A helix-borne leucine lies at the heart of this site on the SAP domain-containing protein from Echinostomatoidea, and all three CDRs of the starting nanobody converge on it. Every structure and outcome here is computed rather than measured.

Target: MNRGSDFEEYRALILRCKRPAELDKLIKSTDLPRGGLKQDLQLRLISYLDQEPPDAFLNSLNDLLLRQKNSADCSRLSPAE

Starting nanobody: QVQLVESGGGVVQPGRSLRLSCAASGSNFIVYDMGWYRQAPGKQRELVASINWHIGKTNYADSVKGRFTISRDNSKNTMYLQMNSLKPEDTAVYYCYATIYYTEGGELLTRSDYWGQGTQVTVSS

Numbering is sequential along each chain, not by an antibody scheme. The leucine is target L43, met by binder I30, H54, Y101 and L108. Each trial modifies the parent sequence, the best design so far.

## Trial 1: position 56

G56→D adds an acidic side chain at a CDR2 position with no stable target contact. The calculation disfavors it and cannot place the variant reliably. No lost contact explains this, though the loop may be sensitive to losing glycine's flexibility in this sequence.

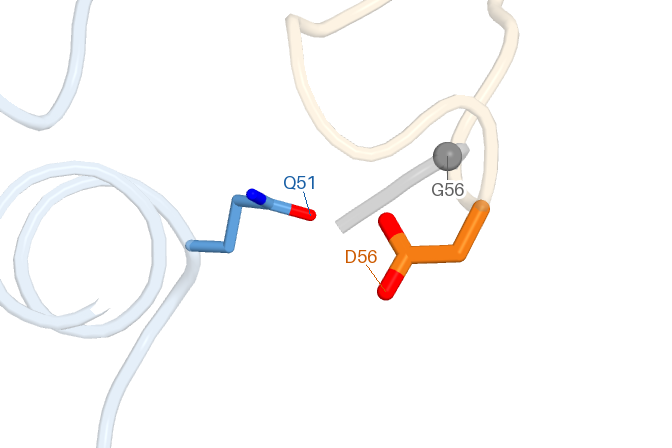
G56→D near target Q51, with the old residue gray, the new one orange and target residues blue. Throughout, dashed lines are the polar contacts of just the one model drawn; the text counts only contacts that most of the models share.

## Trial 2: position 101

Y101→L replaces a CDR3 tyrosine lying against target L15 and L43. The substitution is disfavored, and no dependable binding geometry emerges. Leucine is hydrophobic but probably too short to cover this patch as the ring does.

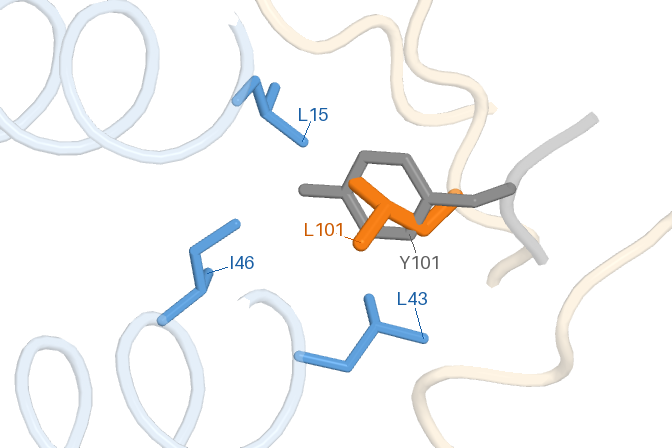
Y101→L laid onto the earlier design's pose, with target L15, L43 and I46.

## Trial 3: position 32

Y32→V shrinks a CDR1 residue that rests on target I46 and S47 and hydrogen-bonds to D50. The calculation is essentially indifferent, so the parent sequence stays. Valine only grazes target L43, I46, S47 and D50. Binder N52 gains packing against target S47 and Q51, while binder Y101 leaves target L43 and binder D33 nears the like-charged target D50. These gains and losses may cancel.

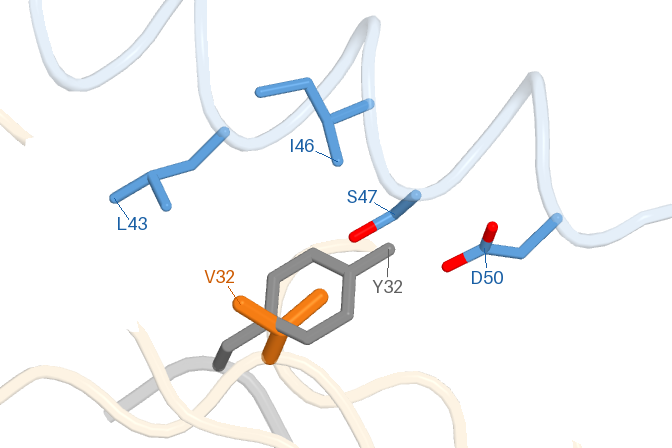
Y32→V with target L43, I46, S47 and D50.

## Trial 4: position 101

Y101→I puts a β-branched side chain where the ring meets target L15 and L43. This is disfavored by the calculation, with the nanobody's placement left uncertain. As with leucine, hydrophobicity alone seems not to replace tyrosine's reach and flat face.

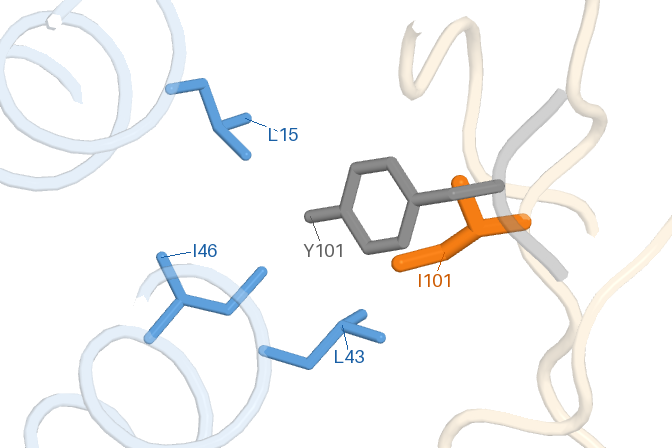
Y101→I beside target L15, L43 and I46.

## Trial 5: position 107

E107→G removes the CDR3 glutamate that forms a salt bridge with target K38. The variant is disfavored and yields no convincing complex. Besides giving up the charge pair, glycine may loosen the loop beside binder L108, which lies against target L15, Q39, Q42 and L43.

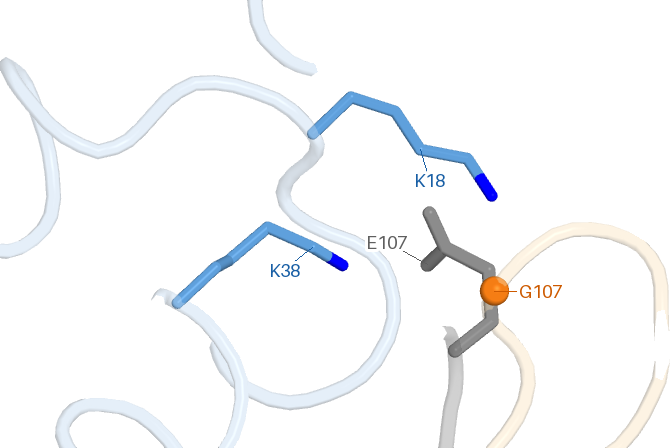
E107→G with target K18 and K38.

## Trial 6: positions 32 and 108

Y32→H + L108→Y alters both the CDR1 contact with target I46, S47 and D50 and the CDR3 contact with target L15, Q39, Q42 and L43. The calculation disfavors the pair and finds no reliable arrangement. Tyrosine might crowd the leucine's niche, but neither substitution can be blamed separately.

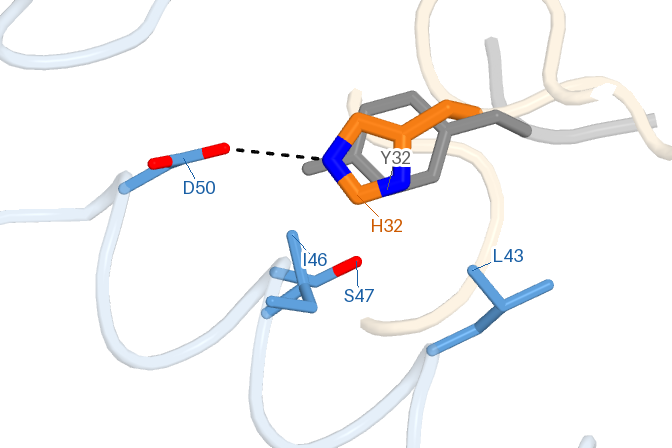
Y32→H with target L43, I46, S47 and D50.

## Trial 7: positions 53 and 107

W53→F + E107→I changes a CDR2 tryptophan with no persistent target contact, together with the glutamate paired to target K38. The combination is favored and becomes the parent sequence. F53 also stays off the target, and I107 just brushes target Q39. The salt bridge is therefore dispensable here. Isoleucine may restrain the loop where glycine could not, but the gain could come from either substitution.

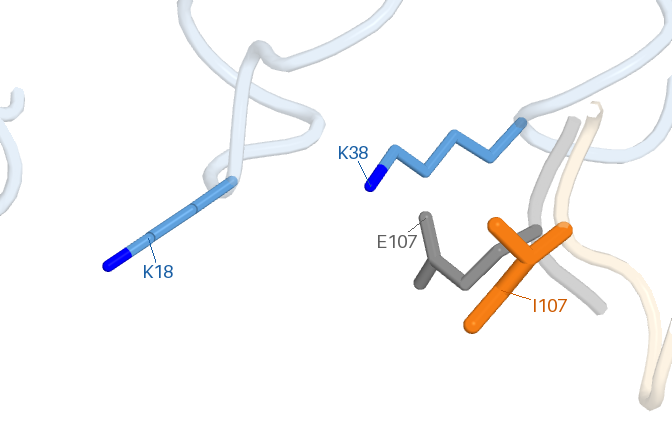
E107→I with target K18 and K38.

## Trial 8: position 101

Y101→L returns in the new parent sequence, where the tyrosine still covers target L15 and L43. Again the calculation disfavors it. Leucine skims target L43 and I46 and no longer reaches L15, supporting the idea that this position needs a longer, broader side chain.

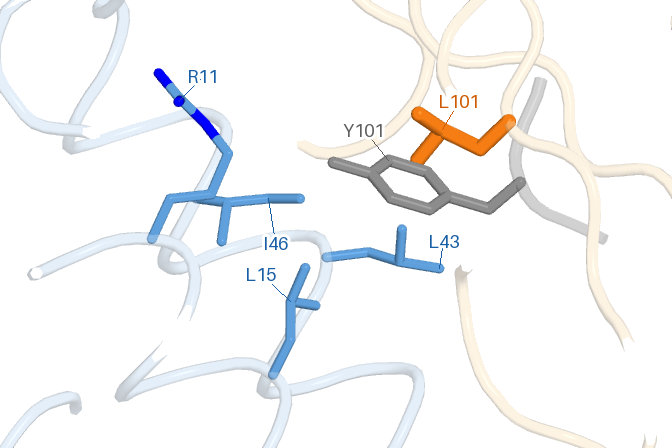
Y101→L among target R11, L15, L43 and I46.

## Trial 9: position 32

Y32→I removes a ring that lies on target I46 and S47 and hydrogen-bonds to D50 and the I46 backbone. The calculation favors the substitution, and it is carried forward.

Isoleucine makes only glancing contact with target L43, S47 and D50. Elsewhere, binder Y97 meets target M1 and the binder G106 backbone hydrogen-bonds to target Q39. As with valine, binder Y101 leaves target L43 and binder D33 approaches target D50. The benefit plausibly comes from the nanobody settling differently, since valine brings neither the M1 contact nor the Q39 bond.

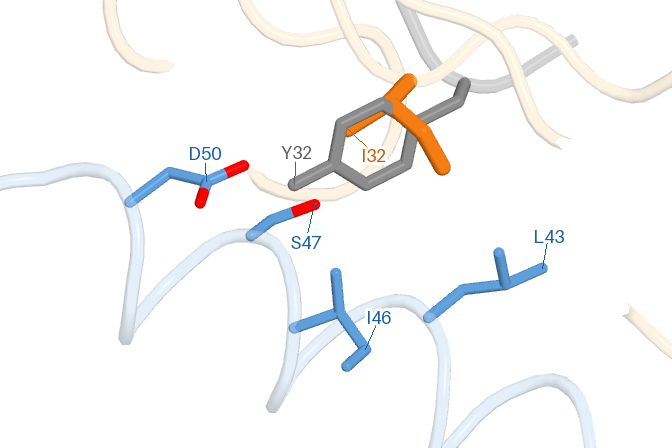
Y32→I with target L43, I46, S47 and D50.

## Trial 10: position 111

R111→K exchanges a CDR3 arginine that now forms a salt bridge with target D50 and lies against target R11, despite their like charges. It is strongly disfavored. Lysine stays near R11 but loses both the packing and the bridge, while binder Y97 and L108 release target M1 and Q39, respectively. Arginine's reach and flat guanidinium group probably matter beyond its charge.

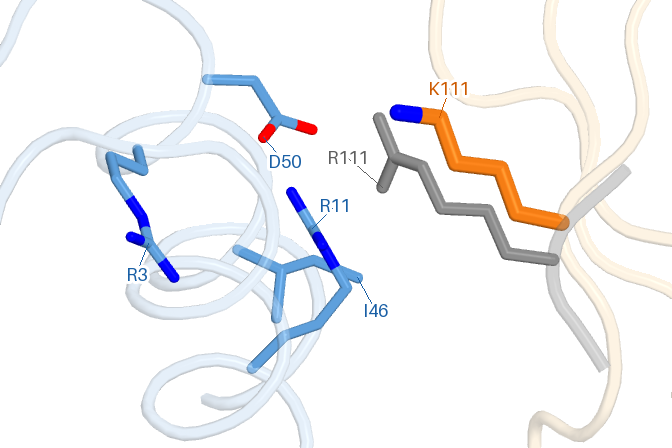
R111→K with target R3, R11, I46 and D50.

## Trial 11: position 111

R111→S puts a small, neutral residue in place of the arginine touching target R11 and D50. The calculation disfavors this by a wide margin. Serine makes no lasting contact, and binder Y97 again loses target M1. Relieving the repulsion from R11 apparently cannot repay the lost bridge and packing.

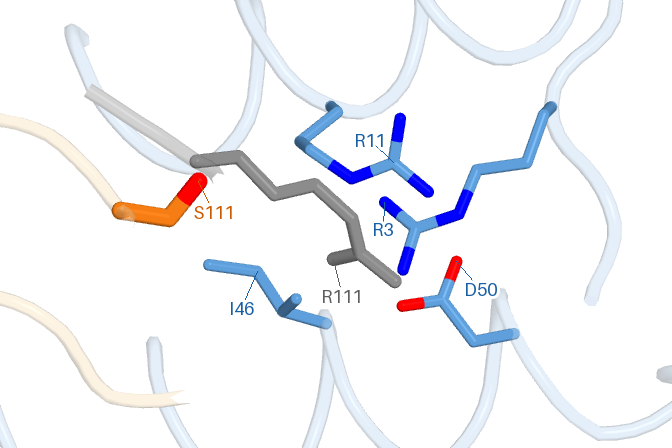
R111→S with target R3, R11, I46 and D50.

## Trial 12: position 55

I55→V trims one carbon from a CDR2 residue nestled against target L32, R44 and S47. The substitution is heavily disfavored. Valine keeps the same partners, so the local contacts do not explain the size of the penalty. Binder Y97 loses target M1 and binder L108 loses target Q39, suggesting that the shorter side chain shifts the whole nanobody.

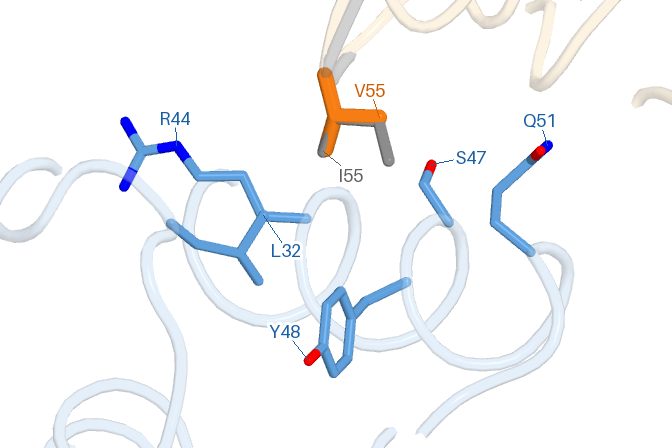
I55→V among target L32, R44, S47, Y48 and Q51.

## Trial 13: positions 55 and 101

I55→D + Y101→F places a charge against target L32, R44 and S47 and removes the hydroxyl from a ring now touching target L15 and I46. The calculation strongly disfavors the pair, giving no trustworthy complex. Burying aspartate beside a leucine could be costly, but phenylalanine's own effect remains unknown.

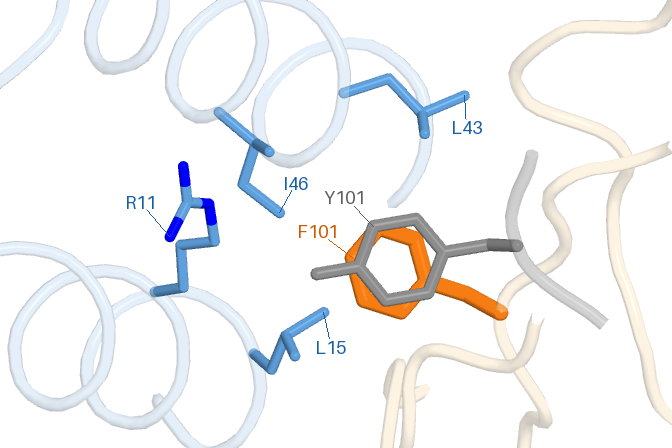
Y101→F with target R11, L15, L43 and I46.

## Trial 14: position 106

G106→A adds a methyl group to the CDR3 residue whose backbone hydrogen-bonds to target Q39. The result is about neutral, and the parent sequence keeps glycine. Alanine preserves the bond, as is reasonable for a main-chain interaction.

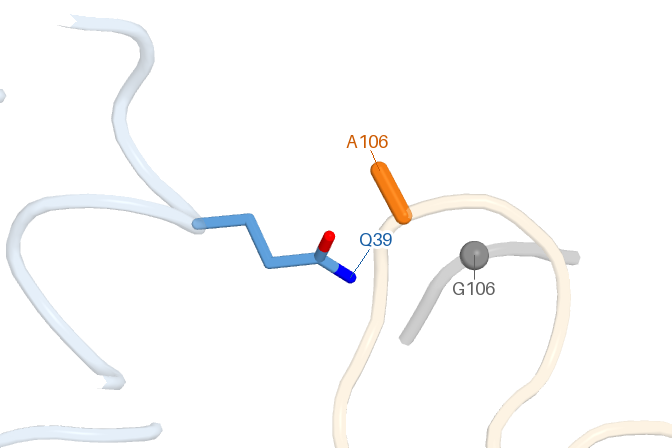
G106→A beside target Q39.

## Trial 15: position 56

G56→D is revisited with F53, I107 and I32 in place, the glycine still lacking a stable target partner. This time it is favored by the calculation and joins the parent sequence. Aspartate makes no steady contact either, so direct interactions cannot explain the reversal. An effect on loop shape or overall charge may depend on the surrounding sequence.

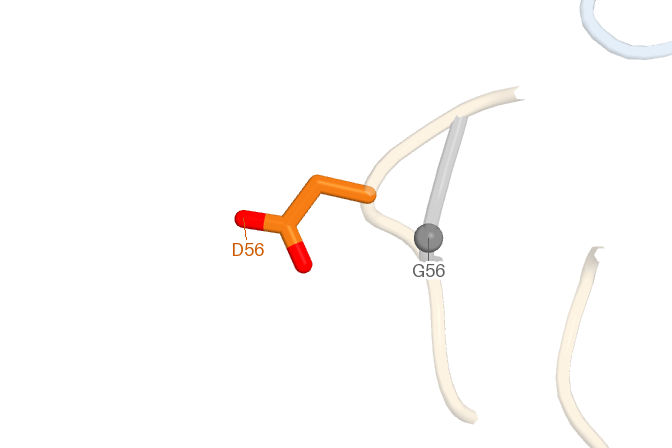
G56→D, with no target residue close enough to draw.

## Trial 16: positions 32 and 55

I32→P + I55→L replaces one isoleucine that grazes target L43, S47 and D50 and another seated against target L32, R44 and S47. Together they are strongly disfavored, and the binding geometry becomes uncertain. Proline may distort CDR1, or leucine's branching may fit poorly; the trial cannot separate them.

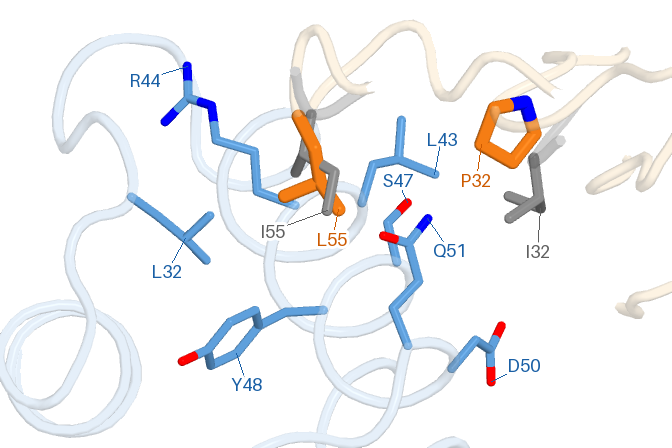
I32→P + I55→L with target L32, L43, R44, S47, Y48, D50 and Q51.

## Trial 17: position 54

H54→R lengthens a CDR2 residue resting on target L43 and gives it a full positive charge. The calculation disfavors it sharply. Arginine still meets L43, so the contacts offer no clear explanation, although repulsion from nearby target R44 is conceivable.

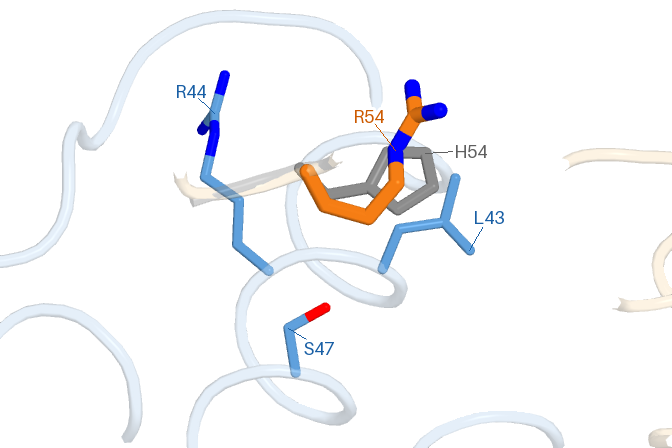
H54→R with target L43, R44 and S47.

## What this target wants

The best design comes from trial 15 and carries Y32→I + W53→F + G56→D + E107→I. The calculation favors it greatly over the start, with moderate confidence in the predicted interface.

Final nanobody: QVQLVESGGGVVQPGRSLRLSCAASGSNFIVIDMGWYRQAPGKQRELVASINFHIDKTNYADSVKGRFTISRDNSKNTMYLQMNSLKPEDTAVYYCYATIYYTEGGILLTRSDYWGQGTQVTVSS

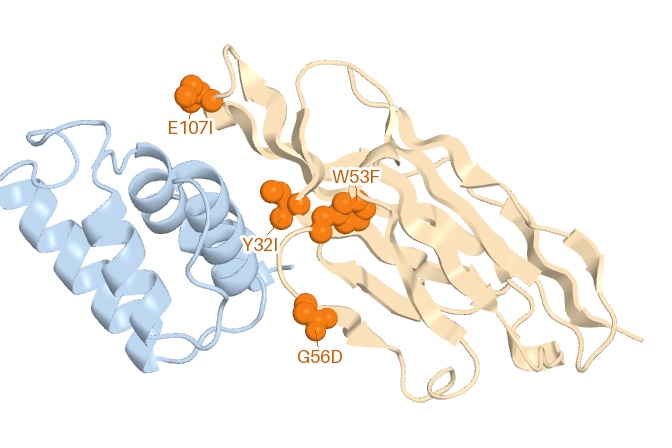
The final complex, with the target pale blue, the binder pale orange and side chains differing from the start as orange spheres.

The predictions favor a binder that covers target L43 and L15 with largely hydrophobic surfaces, here from I30, H54, Y101 and L108. They prefer tyrosine to leucine or isoleucine at binder position 101, isoleucine at 55 against target L32, R44 and S47, and arginine at 111 to span target R11 and D50. Modelled hydrogen bonds border this core, from binder N52, N59 and the G106 backbone to target S47, Q51 and Q39, respectively.

Lightly engaged positions offer more freedom: the predictions favor isoleucine at 32, F53 and I107 as a pair, and aspartate at 56 only in the later background. They argue against shortening I55, replacing R111 even with lysine, putting arginine at 54 or introducing glycine at 107.